# An antibody against a cullin neddylation domain

The starting design was an antibody Fv directed at a cullin neddylation domain-containing protein from Rotaria sordida.

The target, possibly just one domain of that protein: MVIQAPIVRIMKDRETFKHELLIQEVIKQLSSRFEPKISVIEGCIDILIEKECLQRNPKETDVLFYLG

The starting design: VH: QVQLQESGPGLVKPSETLSLTCTVSGGRRSISKFYWGWIRQPPGKGLEWIGSIYGPTDTDYNPSLKSRVTISVDTSKNQFSLKMNSMTAADTAVYYCARLLPTRRYGGGSTPTHFVNYWGQGTLVTVSS VL: QSALTQPPSVSGAPGQRVAISCTGSSAKMVDIDFVHWYQQLPRTAPKLLIYGSIRRSSGVPDRFSGSQSGTSASLVITGLQPEDEADYFCQSHDSSLNAYVFGTGTKVTVL

Predicted starting complex, target first:
Amino acid sequence: MVIQAPIVRIMKDRETFKHELLIQEVIKQLSSRFEPKISVIEGCIDILIEKECLQRNPKETDVLFYLG
Amino acid sequence: QVQLQESGPGLVKPSETLSLTCTVSGGRRSISKFYWGWIRQPPGKGLEWIGSIYGPTDTDYNPSLKSRVTISVDTSKNQFSLKMNSMTAADTAVYYCARLLPTRRYGGGSTPTHFVNYWGQGTLVTVSS
Amino acid sequence: QSALTQPPSVSGAPGQRVAISCTGSSAKMVDIDFVHWYQQLPRTAPKLLIYGSIRRSSGVPDRFSGSQSGTSASLVITGLQPEDEADYFCQSHDSSLNAYVFGTGTKVTVL
């Protein structure tokens, strides 16, 4: 998926990152090619959580972890 | 697919300690990355959250049970456990282990909410003299 | 003690629509834009149906839907099927108790 790859790359590099900052960084990295909708980015994050590639901090739900 | 299996005695005498273990299998990640819980259901009745653990030391307990409950994790065995002291007939119930996941609060709300995405099959614990 | 209020039972014929309410006080529902729903078939463990008030868990048919307005949430089953006969529980968090709380449960009967 076009948007899942930059999400994974950013999270792999950061290991821990805030959800809103992740969205901003994805938009920034894609802006030269197209303007992604935030709702599509949110959906991709949910898919990656279902796949256990990412996880939300159970105690700070604005924080995401890279799981691999 | 994550699988949860409760193990422990089905019969406990009054005043004794219940000790249950949940074995987690089928996951790709260390159990310390997730929030694990115990929930019980008296026969024919509703569900009651007992407590949860995140990592080795971050425990949350139902305040109504906190004085007699201890939850722990053993990452080397992919297990987490429940100890409940001073059992009485009122504690007779099916005991479930569970994995809880957080829901994101839009706008950065206050207390995180969690839901159970995996339940164990349940084990009946009867407290009788 | 504190539980979310649900009707004890609802019924419908196959193909019909049933709705199950889940209601808390304003204080208990202050941070609850999110209510979760579970189906419990007889002699089985509960199963997640809806989380975050509106999101279906993977594999749940689209005839199950959730909604929330104010301090009340609703689970709707359209196209009711015989296999939907079960107990249904809502669940949220009660910040005044600092505890996860479940609804009182609703038995759905398919006529």
């Amino acid at each position: 998926m076009v948007i899942q790859a930059p999400i994974v790359r950013i999270m792999k590099d950061r290991e821990t990152f805030k959800h809103e900052l992740l969205i901003q960084e994805v938009i920034k990295q894609l802006s030269s090619r197209f303007e992604p909708k935030i709702s599509v980015i949110e959906g991709c994050i949910d898919i990656l959580i279902e796949k256990e590639c990412l996880q939300r901090n159970p105690k700070e739900t604005d924080v995401l972890f890279y799981l691999g | 697919q994550v699988q949860l299996q409760e193990s422990g005695p089905g019969l406990v005498k009054p005043s004794e300690t219940l000790s249950l273990t949940c074995t987690v299998s089928g996951g790709r990640r260390s159990i310390s990355k997730f929030y694990w819980g115990w929930i019980r259901q008296p026969p024919g009745k509703g569900l009651e959250w007992i407590g949860s653990i995140y990592g080795p030391t971050d425990t949350d307990y139902n305040p109504s049970l906190k004085s007699r409950v201890t939850i722990s994790v053993d990452t080397s065995k992919n297990q987490f456990s429940l100890k409940m002291n001073s059992m009485t007939a009122a504690d007779t119930a099916v005991y479930y282990c569970a994995r809880l996941l957080p829901t994101r609060r839009y706008g950065g709300g206050s207390t995180p909410t969690h839901f159970v995405n995996y339940w164990g099959q349940g084990t009946l614990v009867t407290v009788s003299s | 003690q504190s539980a979310l209020t649900q009707p004890p039972s609802v019924s419908g014929a196959p193909g019909q629509r049933v709705a199950i309410s889940c209601t808390g006080s304003s204080a208990k529902m202050v941070d609850i834009d999110f209510v979760h729903w579970y189906q419990q078939l007889p002699r089985t463990a509960p199963k997640l149906l809806i989380y975050g008030s509106i999101r279906r868990s993977s594999g749940v048919p689209d005839r199950f839907s959730g909604s929330q307005s104010g301090t009340s949430a609703s689970l709707v089953i359209t196209g009711l099927q015989p296999e939907d006969e079960a107990d249904y529980f809502c669940q949220s968090h009660d910040s005044s108790l600092n505890a996860y709380v479940f609804g009182t449960g609703t038995k759905v009967t398919v006529l």

What I call a structure or a binding effect here was computed, never measured. Numbering runs sequentially along each chain, with no antibody scheme. Binder residues are marked heavy or light, and unmarked ones belong to the target.

The heavy chain made most of the contacts. CDR-H1 met Glu52, Gln55 and the target's tail, while CDR-H2 cradled the loop carrying Pro58 and Lys59. CDR-H3 reached across Arg56 and Thr61 to His19 and Glu20, and light Arg55 paired with Asp46. Each variant was built on the best design so far, the baseline, and compared with it.

## Around Thr61 and Leu67

We began with heavy P112Y, and its predicted outcome was no real change in binding. The CDR-H3 proline had rested against Thr61, whereas the tyrosine found no lasting partner. That contact seemed dispensable, and the baseline stayed.

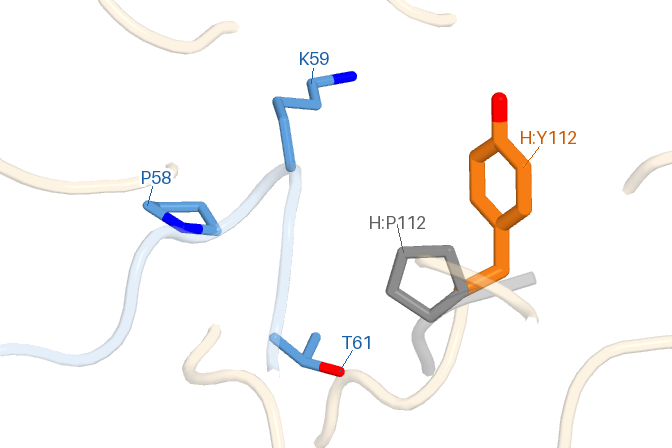
Heavy P112Y near Pro58, Lys59 and Thr61, with the old side chain gray, the new one orange and target residues blue. Here and below, any dashes link polar atoms that lie close in one sampled model; some don't hold up in repeat predictions, and the text doesn't count them.

Adding heavy K33V, heavy G109P and light S53N was expected to make binding tighter. In CDR-H1, the valine exchanged the lysine's backbone hydrogen bond to Gln55 for contact with Leu67, a natural hydrophobic partner. The other positions made no stable contact, though heavy Tyr106 settled against Glu20 and Ile23. I cannot apportion the credit, but all three substitutions entered the baseline.

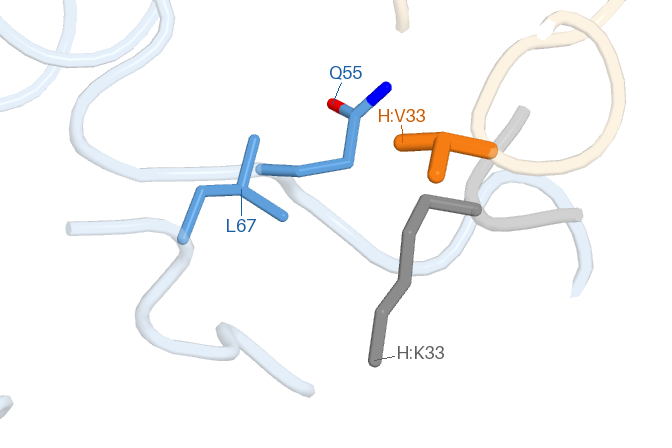
Heavy K33V beside Gln55 and Leu67.

## CDR-H3 along the helices and strand

Introduced together, heavy L101F and P102I produced a predicted loss in binding. The phenylalanine spread over Asp46, Ile49 and Glu50, where leucine had only grazed the surface, and the isoleucine added Pro58 to the proline's contacts. But the salt bridge from heavy Asp60 to Lys59 disappeared. Extra bulk may have shifted the neighboring loops.

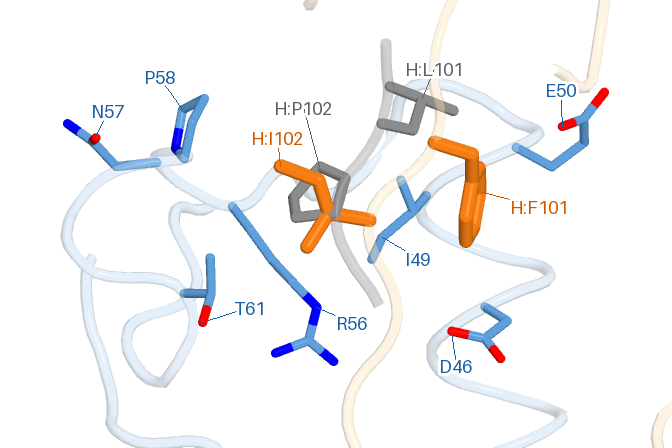
Heavy L101F and P102I among Asp46, Ile49, Glu50, Arg56, Pro58 and Thr61.

Grafting heavy Y106V onto the baseline loosened its modelled grip. The tyrosine had lain against Glu20, Ile23 and Ile38, hydrogen bonding to Gln24 and, through its backbone, to Glu42. Valine kept none of this, presumably because it lacked the reach of a broad ring with a polar tip.

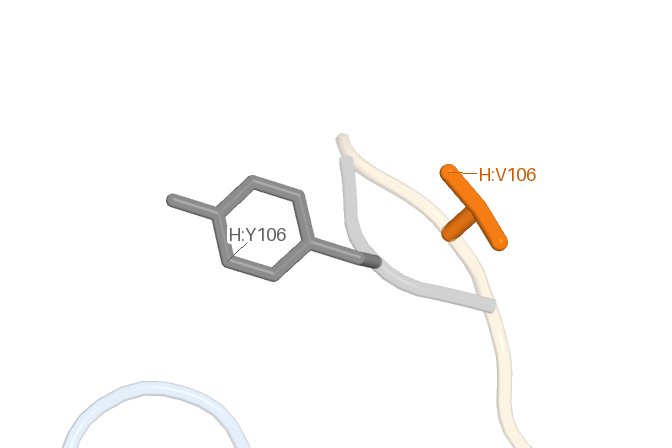
Heavy Y106V, with the old binder laid onto the new pose and no target residue near enough to draw.

Heavy P102T, on its own, probably made a better binder, by prediction. Threonine kept the contact with Arg56 and gave up Thr61. Meanwhile heavy Leu101 settled against Ile49, and heavy Thr103 hydrogen bonded to Asp46. Removing proline's backbone constraint may have let the neighbors seat themselves. This became the baseline.

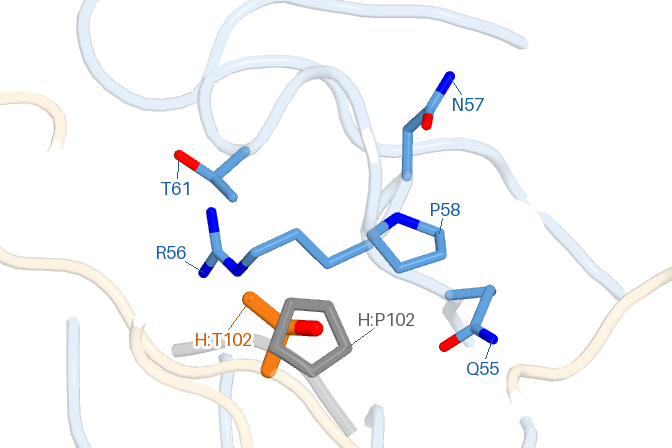
Heavy P102T beside Arg56, Pro58 and Thr61.

## Around Pro58 and Lys59

For heavy P56I, T102P and H114Y, the computed outcome was a large loss. Heavy position 56 made no stable contact either way, and the restored proline still met Arg56. The histidine, however, had touched Pro58 and hydrogen bonded to its backbone, and the larger tyrosine did neither. Both that loss and the proline's return were plausible causes.

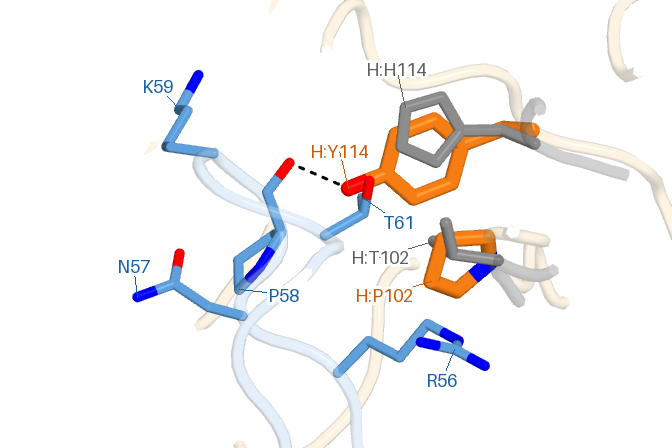
Heavy T102P and H114Y around Arg56, Pro58, Lys59 and Thr61.

Putting heavy Y35I into CDR-H1 was predicted to weaken binding. Isoleucine still touched Pro58, but heavy Tyr54 and heavy Asp60 lost their hold on Lys59. Aromatic faces sit well against proline rings, and I suspect the tyrosine also positioned this loop for its other partners.

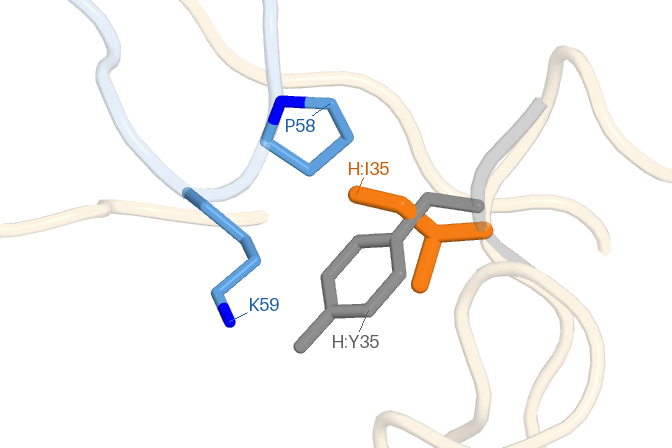
Heavy Y35I next to Pro58 and Lys59.

## Between His19 and Arg56

Introduced into CDR-H3, heavy R105W produced no net change in predicted binding. Arginine and tryptophan alike only brushed His19, Glu20 and Glu42. Despite the nearby acids, the positive charge apparently contributed little. We kept the baseline.

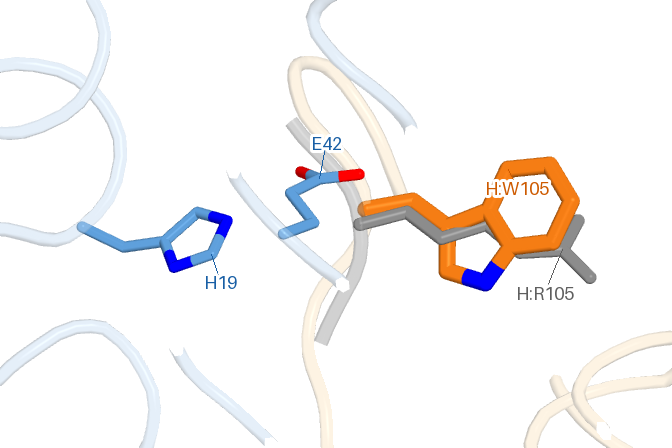
Heavy R105W near His19 and Glu42.

Grafting on heavy Y35K, D60S and R104W loosened the computed grip. Lysine lost the tyrosine's contact with Pro58, and serine could not replace the aspartate's salt bridge to Lys59. Tryptophan retained His19, Thr61 and Asp62 but lost Arg56. No substitution was isolated, although a more positive surface seemed a poor match for Lys59.

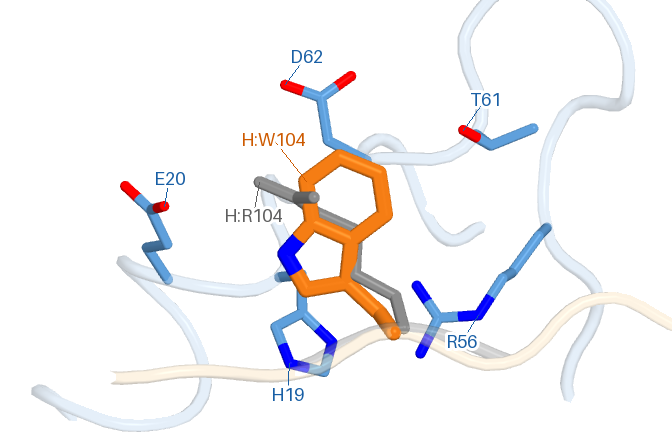
Heavy R104W among His19, Glu20, Arg56, Thr61 and Asp62.

Heavy T57D with T102V was probably neutral, according to the prediction. Heavy position 57, in CDR-H2, stayed out of contact. The valine touched Arg56 and Thr61 and made a backbone hydrogen bond to Arg56, while light-chain bonds to Glu50 lapsed. Valine resembles threonine in shape, suggesting that the hydroxyl was not essential. The baseline stood.

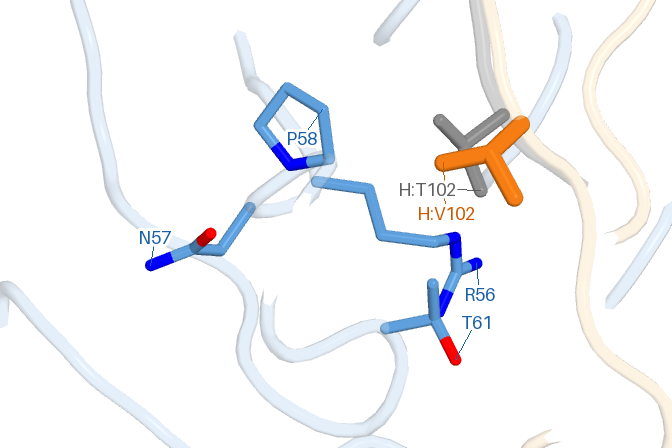
Heavy T102V beside Arg56, Pro58 and Thr61.

## The surrounding loops and the flanks of CDR-H3

The predicted outcome of heavy Y54M with G107E was a large loss. Methionine still met Pro58 and Lys59, though without an aromatic face. Glutamate lost the glycine's backbone hydrogen bond to Glu20, perhaps through charge repulsion or reduced flexibility. Heavy Arg29 also let go of Glu52, Leu67 and Gly68, so the disturbance spread well beyond either site.

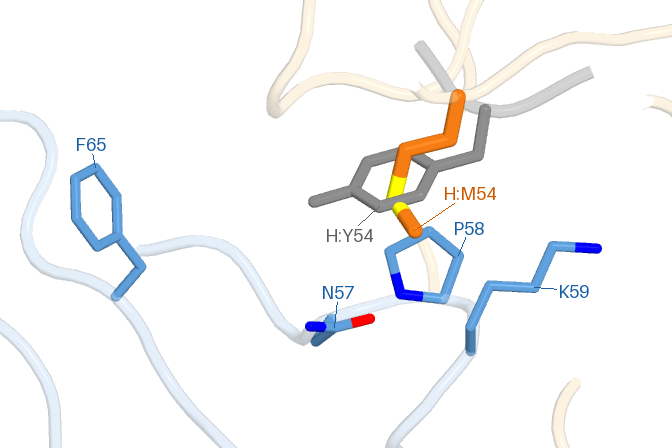
Heavy Y54M with Asn57, Pro58, Lys59 and Phe65.

Adding heavy F34L, heavy L101G and light R55H was expected to make binding much weaker. Leucine only skimmed the patch where phenylalanine had covered Glu52, Gln55 and Leu67, and glycine offered Ile49 no side chain. Histidine, shorter than arginine and mostly neutral, lost the salt bridge to Asp46 and the bond to the Ser39 backbone. Any of these could have mattered.

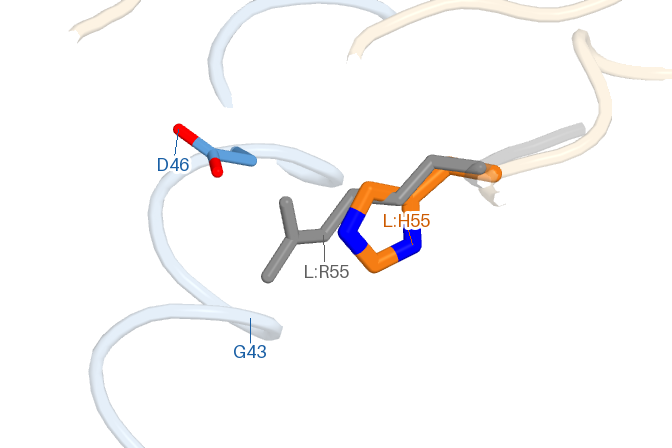
Light R55H near Gly43 and Asp46, with the old binder laid onto the new pose.

Together, heavy F34Y, T102P and Y106R produced a large loss in modelled binding. The new tyrosine kept Gln55 but lost Glu52 and Leu67, and the arginine merely grazed Glu42 where a ring had spanned the helices. Proline touched more of the target than threonine had, yet its neighbors lost Ile49 and Asp46, reversing what we saw with heavy P102T.

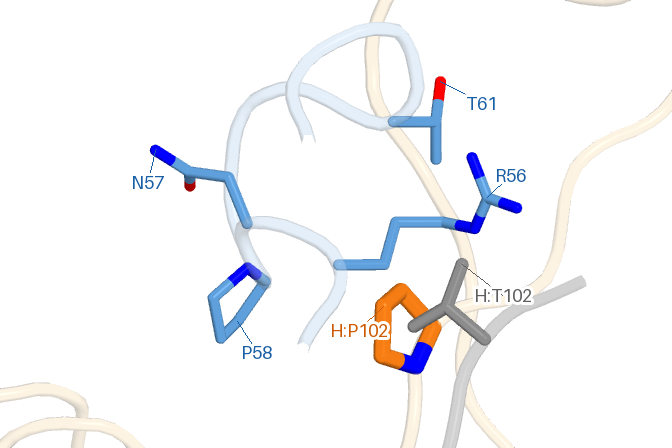
Heavy T102P beside Arg56, Asn57, Pro58 and Thr61.

Grafting on heavy T102P, G108S and T111I greatly loosened the predicted grip. Serine lost the glycine's faint touch on Glu20, and heavy position 111 remained out of contact. Proline added Thr61, but heavy Leu101 and heavy Thr103 again released Ile49 and Asp46. That made proline a suspect, though the other substitutions may also have reshaped the loop.

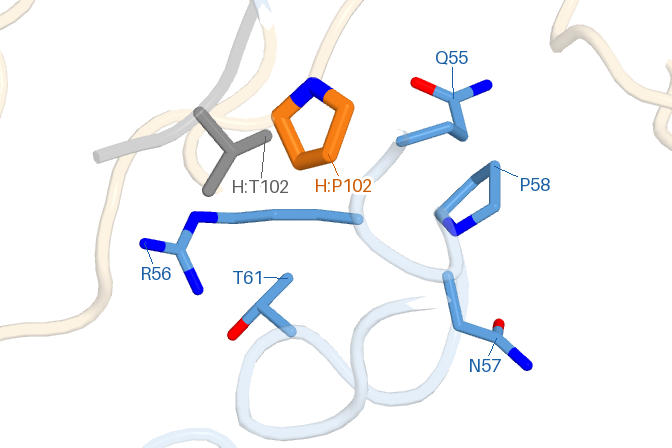
Heavy T102P with Gln55, Arg56, Pro58 and Thr61.

Heavy P112Y with light I54D probably gave a better binder, in the computation. This time the tyrosine reached Thr61, which the baseline's proline no longer did. The aspartate in CDR-L2 made no stable contact, nor had the isoleucine, but nearby light Tyr51 and light Ser58 gained hydrogen bonds to Asp46 and Glu50. Heavy P112Y had been neutral on a different background, so I cannot credit either substitution alone. Both were kept.

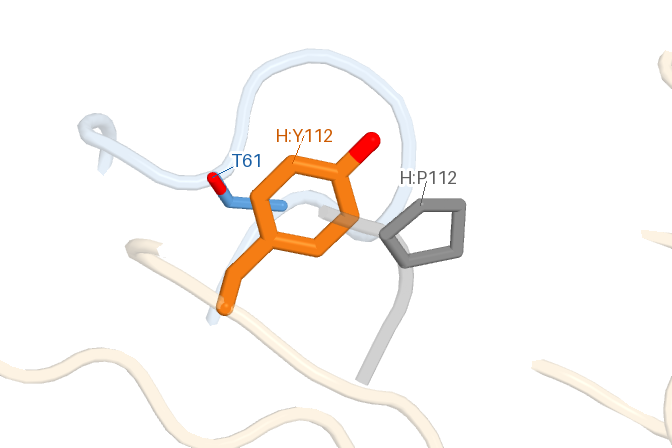
Heavy P112Y beside Thr61, with the old binder laid onto the new pose.

## What the target asked of a binder

That variant was the best overall, predicted to bind far better than the start, with a confidently modelled interface. It carried heavy K33V, P102T, G109P and P112Y, and light S53N and I54D.

The final design: VH: QVQLQESGPGLVKPSETLSLTCTVSGGRRSISVFYWGWIRQPPGKGLEWIGSIYGPTDTDYNPSLKSRVTISVDTSKNQFSLKMNSMTAADTAVYYCARLLTTRRYGGPSTYTHFVNYWGQGTLVTVSS VL: QSALTQPPSVSGAPGQRVAISCTGSSAKMVDIDFVHWYQQLPRTAPKLLIYGNDRRSSGVPDRFSGSQSGTSASLVITGLQPEDEADYFCQSHDSSLNAYVFGTGTKVTVL

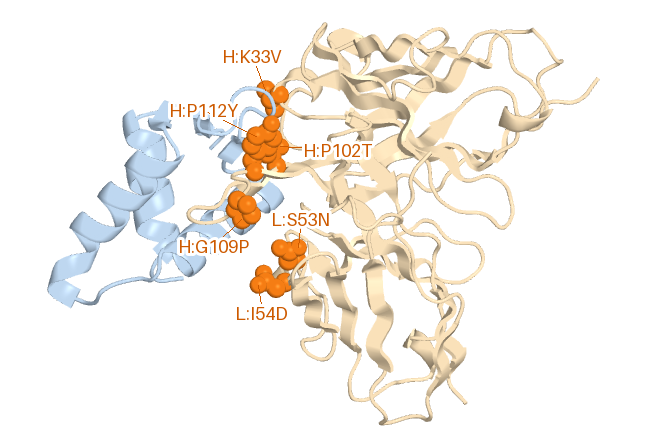
The final complex, with the target pale blue, the binder pale orange and side chains that differ from the start as orange spheres.

The predictions favored aromatic rings at heavy Tyr35, against Pro58, and at heavy Tyr106, against Glu20 and Ile38. They also favored threonine over proline at heavy position 102, beside Arg56, with valine apparently tolerated. These preferences rested on single substitutions.

With less certainty, they favored keeping heavy Phe34 over Glu52 and Leu67, heavy Tyr54 and heavy His114 around Pro58, and a medium-sized hydrophobic residue at heavy Leu101 against Ile49. The best design also matched charges: heavy Asp58 and heavy Asp60 met Lys59, heavy Arg99 met Glu52, heavy Arg104 met Glu20, and light Arg55 met Asp46. Heavy Arg28 and heavy Arg29 held the target's backbone around Glu52 and the tail.

The predictions argued against trimming the anchoring rings, restoring proline at heavy position 102, or disturbing the partners of Lys59. Combinations that replaced heavy Gly107 or heavy Gly108 also fared poorly. Above all, extra contact at one side chain was no bargain when its neighbors lost theirs.